# Changing a helical minibinder against a HEPN domain-containing protein

The surface covered by the binder lay on a SAV_6107 family HEPN domain-containing protein from Sciscionella. Its helices presented leucines and alanines among a few charged side chains, while neighbouring loops added prolines, a phenylalanine, basic residues and exposed backbone groups.

Target sequence: MSALIDFPVGVRRGPGRVLERKVAFDPASAAVPLLREADRALLEAEWEAEPTGKFTSAYLAALRGAAAMLALRGRPHRGRSKPTSAWLLLSKVAPELGEWAEIFAAVSPVNAAVSAGIHKPMTAGFAEDMVRKTGQFLAVVERAMPQREP

Starting binder, 73 residues: NDAVDYIYFWLSIIQEFIKSGDLEMADMYLRILDFLEKKLERAREEISEEEYRELKREIEKTRREIRRMKRRR

Predicted starting complex, target first:
Amino acid sequence: MSALIDFPVGVRRGPGRVLERKVAFDPASAAVPLLREADRALLEAEWEAEPTGKFTSAYLAALRGAAAMLALRGRPHRGRSKPTSAWLLLSKVAPELGEWAEIFAAVSPVNAAVSAGIHKPMTAGFAEDMVRKTGQFLAVVERAMPQREP
Amino acid sequence: NDAVDYIYFWLSIIQEFIKSGDLEMADMYLRILDFLEKKLERAREEISEEEYRELKREIEKTRREIRRMKRRR
Repeated sequence: MSALIDFPVGVRRGPGRVLERKVAFDPASAAVPLLREADRALLEAEWEAEPTGKFTSAYLAALRGAAAMLALRGRPHRGRSKPTSAWLLLSKVAPELGEWAEIFAAVSPVNAAVSAGIHKPMTAGFAEDMVRKTGQFLAVVERAMPQREP
Repeated sequence: NDAVDYIYFWLSIIQEFIKSGDLEMADMYLRILDFLEKKLERAREEISEEEYRELKREIEKTRREIRRMKRRR
């Protein structure tokens, strides 16, 4: 009998890496990578000089943060819901973020137009304001998240 | 019946990313859709045939939208 039978395994397990290797996928586990990608998109937006690209990167960062919150808190209690705005879902799942949800919902059509190639001129100030708001939003999202292992 | 709400909840989130043209997370969206399909199958006896077909169609439509988006990039 070997007290160190585990040493022949050959595979080092780190926290979280077991989830990546063999664990069945659970949409709630998307919260961490969504937040990571939200932070990345915000950094990209901060460095982007072109206003439209700056805006779309900032909006995407906000959307990834919202999706992270939705992934962790789950769905509203309302039955038989048809597909709806992610921002409306956010305001229902996280009422403390409701004013943020309204802000991003108001610019959602602008982002959709840009993504479709049908976009209007955008000022640098408008894009910079979106970056600032997204940064504030993500800080709130991150503080509201439950503590997780590093 | 809770499965129906759960599936629509995630479809709403994914559709928002599709509207935004977000290809960076496309593989994650596809994995979520696979999970939703399995959840739908497990709940089949608990929902109407109409709801089942509607959700199946919405999941497939969403998967196709993501694949189309990936081809353009």

Every structure and outcome described here was computed, and none was confirmed by experiment.

The binder's first helix lay across the target's L60 to A71 helical stretch and the segment from G74 to L89. Its second helix covered the target region from F25 to E37. Each round was built on the running best and compared with it, and only improvements were carried forward.

## Round 1: W10I

Binder W10, in the first helix, rested against target P27 and A71. Think of W10I as a large downgrade to predicted binding. The variant could not be placed reliably on the target, so its contacts were unknown. Isoleucine was probably too small to replace the broad indole ring between two separate target segments.

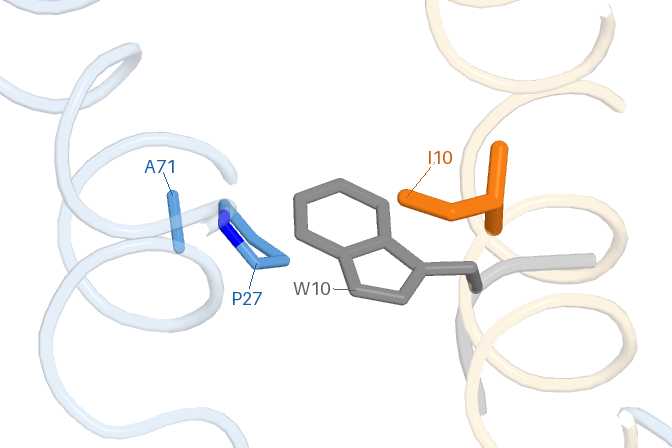
W10I with target P27 and A71, showing the old side chain in gray, the new one in orange and target residues in blue. Throughout, dashed lines are the polar contacts of just the one model drawn; a bond that most other predictions lack is treated as absent in the text.

## Round 2: M28E

Binder M28, in the second helix, touched target A30. In the M28E variant, the modelled association was far weaker than in the running best. Glutamate only grazed target F25, and binder E16 lost its hydrogen bond to the backbone of target A86. A carboxylate likely paid for shedding water beside a nonpolar patch that offered nothing in return.

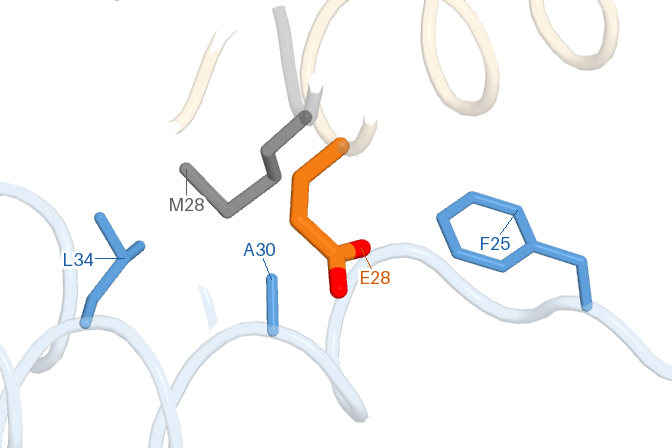
M28E with target F25, A30 and L34.

## Round 3: S20A

Binder S20, at the end of the first helix, formed a hydrogen bond to target S115 through its backbone. For S20A, predicted binding was higher, and the change was kept. Alanine retained that bond, which needed no serine hydroxyl. The contacts did not explain the gain, although alanine's greater preference for helices may have helped.

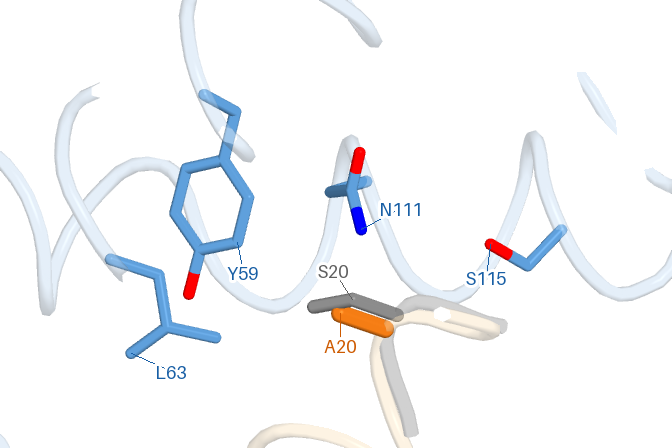
S20A with target Y59, L63, N111 and S115.

## Round 4: F35Y

Binder F35, in the second helix, lay against target F25 and P27. In the prediction, F35Y looked like neither a better nor a worse binder than the running best. Tyrosine kept both contacts, suggesting that the ring did the packing and the hydroxyl added little.

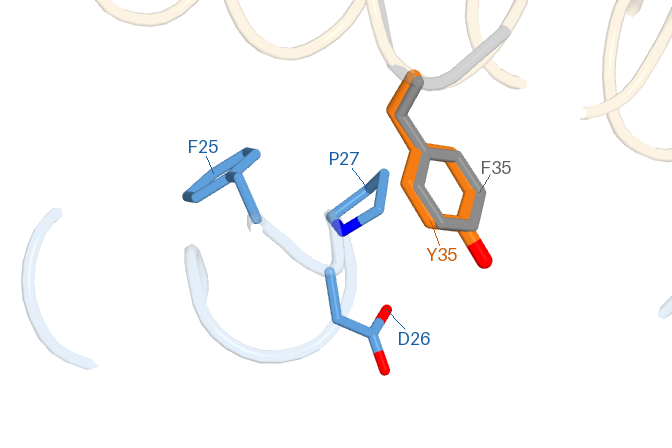
F35Y with target F25, D26 and P27.

## Round 5: E16R

Binder E16, in the first helix, touched target L63 and A86 and hydrogen-bonded to the A86 backbone. E16R amounted to a large downgrade in computed binding.

Arginine instead contacted target T84 and bonded to its backbone, and the binder shifted. Binder S12 lost its own bond to that backbone, binder Y8 left target S81, and binder M28 traded target L34 for F25. The site probably needed an acceptor for a backbone NH, a role that a carboxylate can fill and arginine's side chain cannot.

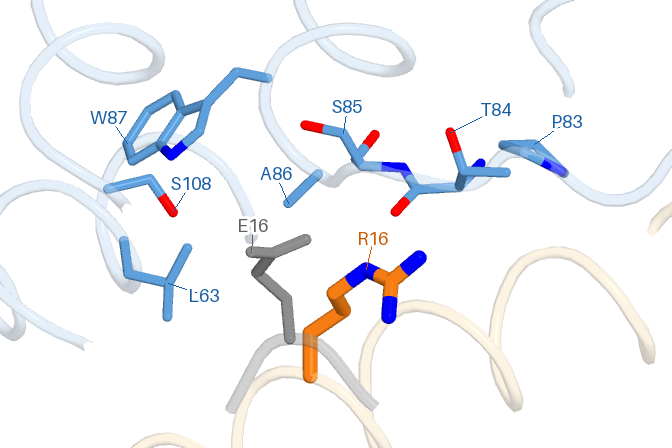
E16R with target L63, P83, T84, S85, A86, W87 and S108.

## Round 6: W10I

W10I was tried again, now alongside the retained A20, with the original tryptophan still touching target P27 and A71. In this variant, predicted binding was far weaker than in the running best. Again no reliable placement emerged, supporting the inference that the large ring helped seat the binder.

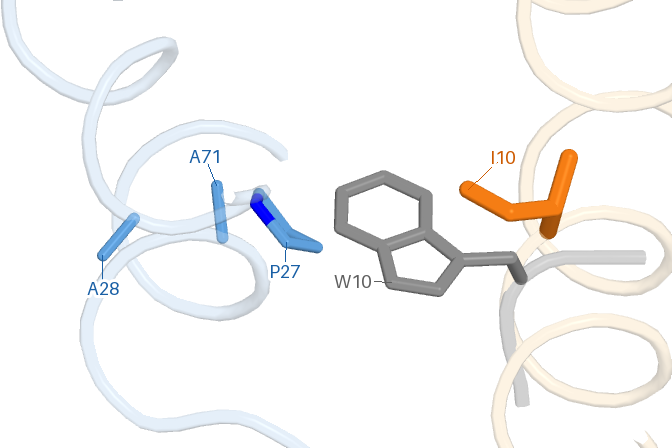
W10I with target P27, A28 and A71.

## Round 7: E16D+G21R

Binder E16 contacted target L63 and A86 and bonded to the A86 backbone, while G21, in the binder loop after the first helix, had no lasting contact. For E16D+G21R, predicted binding was higher, and both changes were carried forward.

Aspartate preserved the glutamate's contacts, arginine reached target S115, and binder M28 moved from target L34 to F25. The shorter acid may have lost less freedom on binding, or the arginine may have added useful surface. Neither change was tested alone, so the credit could not be assigned.

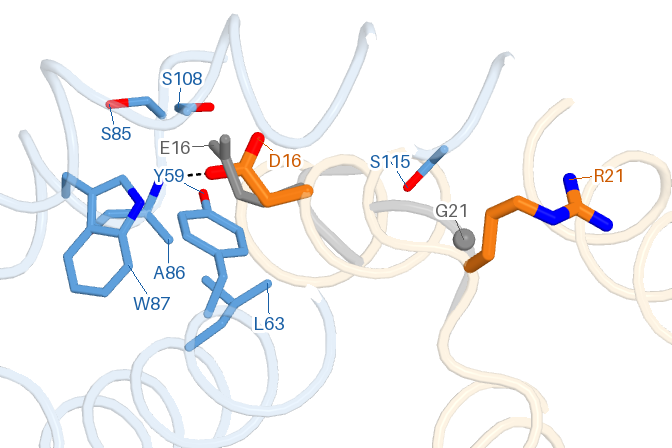
E16D+G21R with target Y59, L63, S85, A86, W87, S108 and S115.

## Round 8: M28L+F35Y

Binder M28 now touched target F25, A30 and P33, and binder F35 touched target F25 and P27. The M28L+F35Y variant looked level with the running best in predicted binding and was set aside. Leucine exchanged target P33 for L34, and tyrosine added target D26. Taken with M28E, this suggested that nonpolar character mattered more than exact shape at position 28.

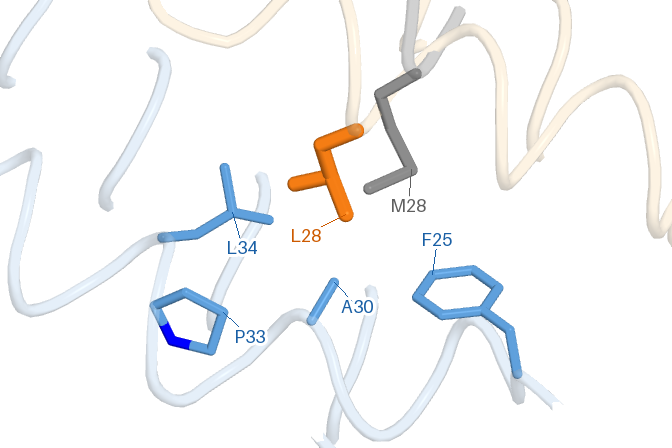
M28L with target F25, A30, P33 and L34.

## Round 9: F35Y+R73Q

Binder F35 sat against target F25 and P27, whereas R73, the binder's last residue, had no regular partner on the target. Think of F35Y+R73Q as neutral for predicted binding. Tyrosine touched target D26 and P27, and glutamine stayed unengaged. Either ring apparently served, despite small differences in its neighbours.

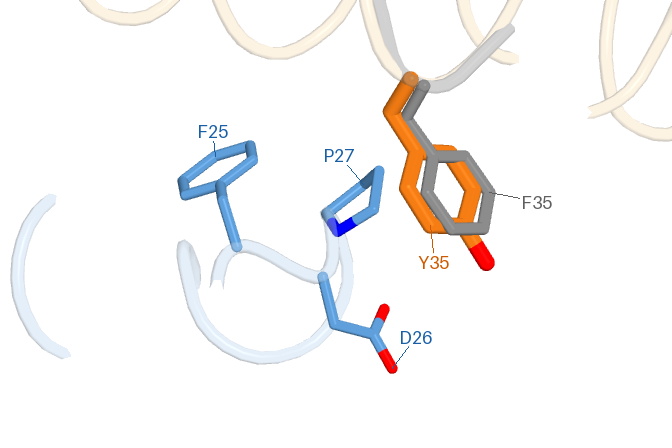
F35Y with target F25, D26 and P27.

## Round 10: K38R

Binder K38, in the second helix, made no persistent target contact. In the K38R variant, the modelled association was about as strong as in the running best. Arginine brushed target F25, while binder M28 lost contact with it. The change preserved the charge and probably added too little surface to matter.

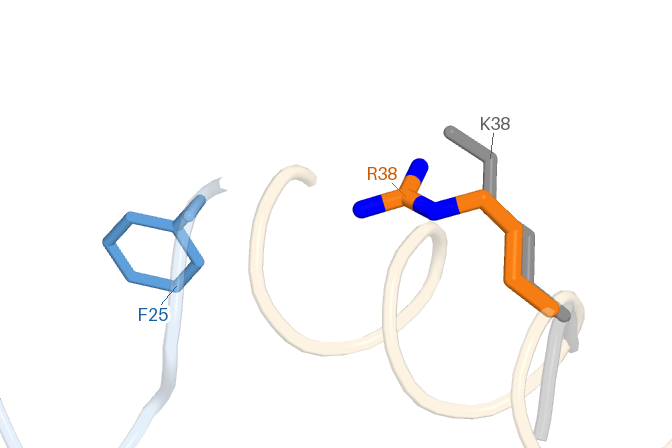
K38R with target F25.

## Round 11: M25S+F35Y

In the second helix, binder M25 lay against target L34 and E37, and binder F35 against target F25 and P27. For M25S+F35Y, predicted binding was lower.

Serine only skimmed target R64, while tyrosine kept the ring's contacts. Binder M28 left target F25 and P33 for L34, and binder D5 lost target R75. Because F35Y alone had been neutral in an earlier design, the likelier cause was the loss of methionine's nonpolar bulk.

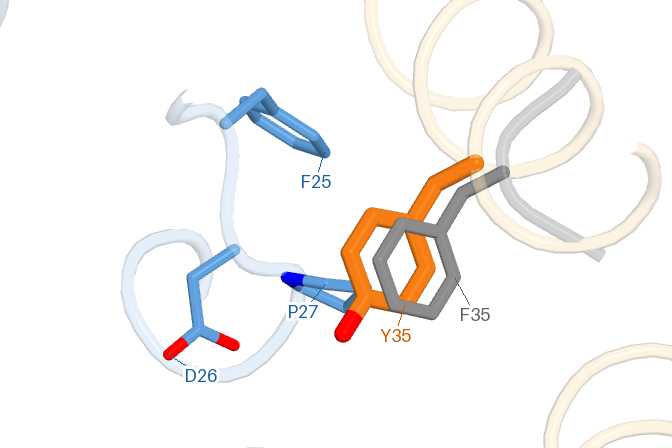
F35Y with target F25, D26 and P27.

## Round 12: S12V+M25L

Binder S12, in the first helix, touched target T84 and bonded to its backbone, and binder M25 touched target L34 and E37. As modelled, S12V+M25L looked like neither a better nor a worse binder than the running best.

Valine, lacking a hydroxyl, settled against target S85 and L89, and leucine met target E37 and R64. Several neighbours adjusted, with binder I13 gaining target L89 and binder Y8 losing target S81 and P83. New packing may have offset the lost hydrogen bond, but the two changes could also have masked each other.

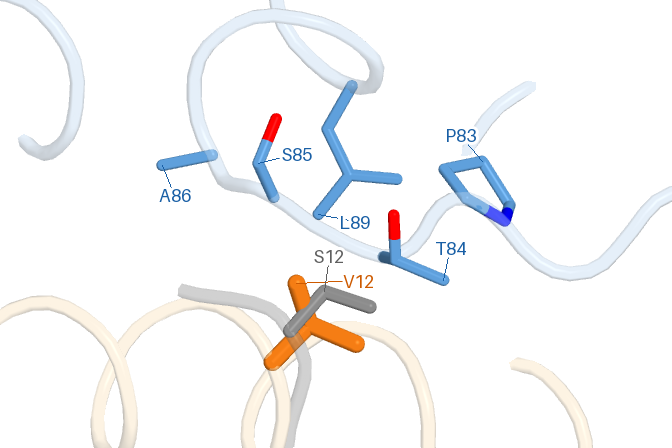
S12V with target P83, T84, S85, A86 and L89.

## Round 13: D2E

Binder D2, at the start of the first helix, formed a salt bridge with target R75. D2E came out as a neutral change for computed binding. Glutamate made only glancing contact with that arginine, suggesting that the bridge contributed little, as is common for ion pairs exposed to water.

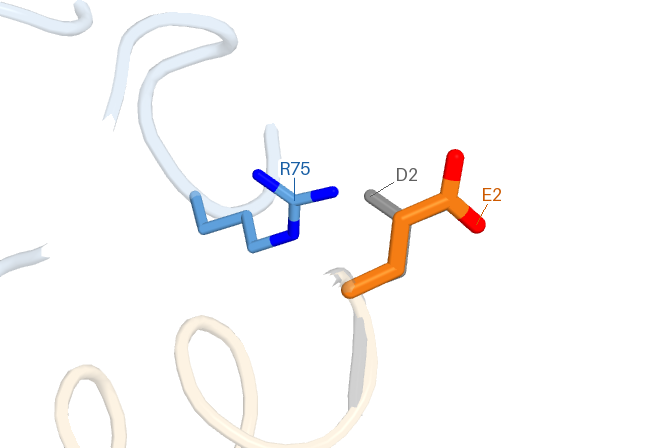
D2E with target R75.

## Round 14: R31K

Binder R31, in the second helix, leaned on target F25. In the R31K variant, predicted binding was about as strong as in the running best. Lysine kept the contact, probably because both residues can lay a chain of methylene groups against a ring.

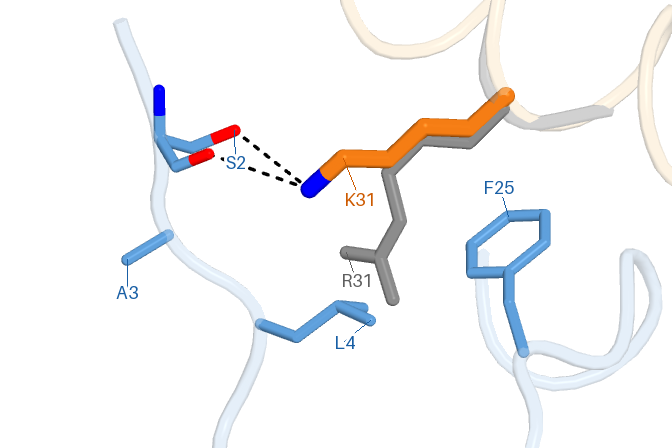
R31K with target S2, A3, L4 and F25.

## Round 15: Q15R

Binder Q15, in the first helix, had no consistent target contact. For Q15R, predicted binding held steady. Arginine found no partner either, so the added charge presumably faced solvent.

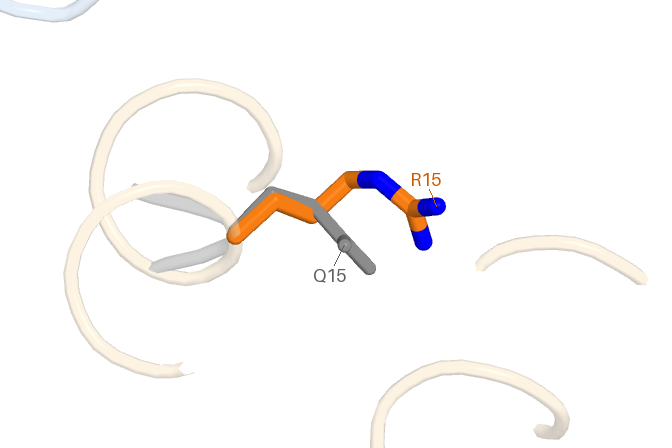
Q15R, with no target residue near enough to be drawn.

## Round 16: F17L

Binder F17, in the first helix, pressed against target L60, L63, R64 and A67. In the prediction, F17L looked like a better binder than the running best, and it was kept.

Leucine touched only target L63 and R64. However, binder I13 gained target A67, binder D22 packed against target R64, and binder M25 took over target P33 from binder M28. Binder R21 lost target S115. The smaller side chain may have let its neighbours settle more closely, outweighing the contacts given up.

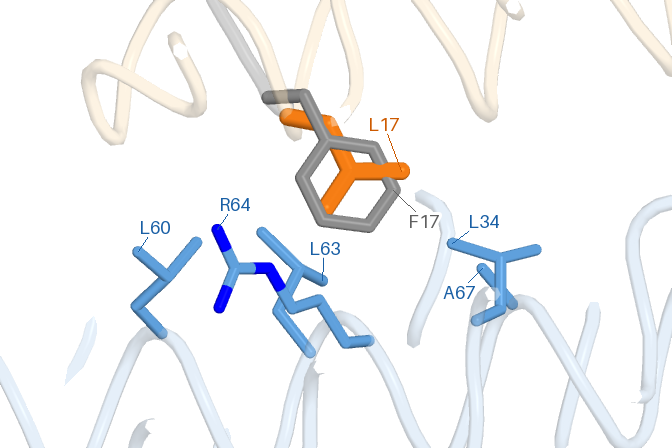
F17L with target L34, L60, L63, R64 and A67.

## Round 17: R42K

Binder R42, further along the second helix, had no stable target contact. Think of R42K as neutral for expected binding. Lysine also stayed unengaged, and exchanging one positive residue for another there probably left the interface undisturbed.

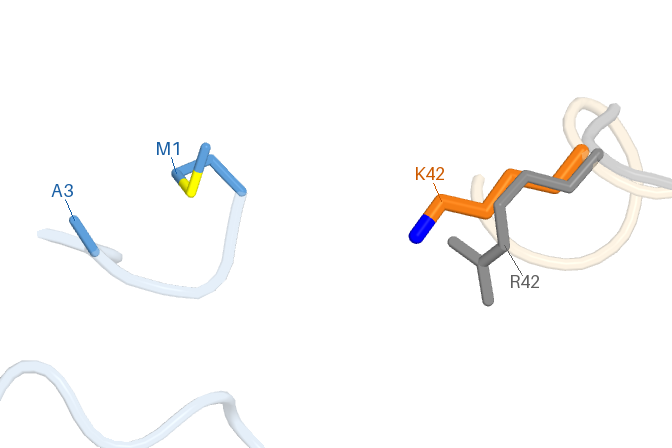
R42K with target M1 and A3.

## The overall best: E16D+F17L+S20A+G21R

The best design carried these four changes, clustered where the first helix ran into the loop. It was predicted to bind far better than the start, and its interface was modelled with confidence.

Final sequence: NDAVDYIYFWLSIIQDLIKARDLEMADMYLRILDFLEKKLERAREEISEEEYRELKREIEKTRREIRRMKRRR

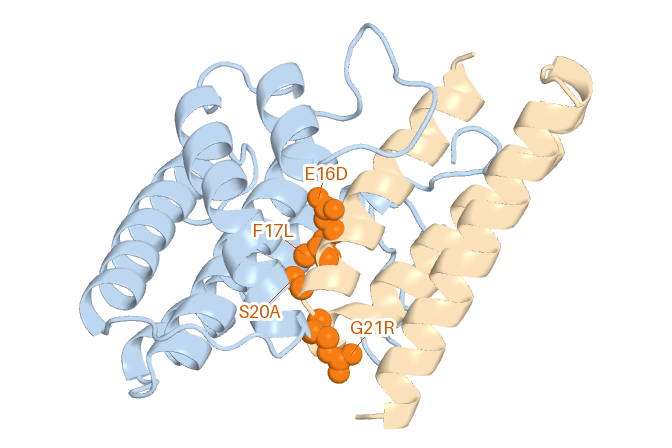
The final complex, with the target in pale blue, the binder in pale orange and the side chains changed by E16D+F17L+S20A+G21R as orange spheres.

## What this target wanted from a binder

On the binder's first helix, the predictions favored tryptophan at 10 against target P27 and A71, and an acid at 16 facing the target A86 backbone. They preferred leucine to phenylalanine at 17 and alanine to serine at 20, where the final design touched target Y59. Aspartate at 16 and arginine at 21 were favored as a pair. Binder Y8, F9 and I13 supplied further packing, and binder D22 and E24 formed salt bridges with target R64, but none of these was varied.

On the second helix, the predictions favored sizeable nonpolar side chains at 25 and 28 for the target patch from F25 to E37, and accepted either phenylalanine or tyrosine at 35. The changes tried at binder positions 2, 15, 31, 38, 42 and 73 made little difference.

The predictions argued against shrinking the ring at 10 to isoleucine, reversing the charge at 16, placing an acid at 28 and, probably, leaving only a small polar side chain at 25.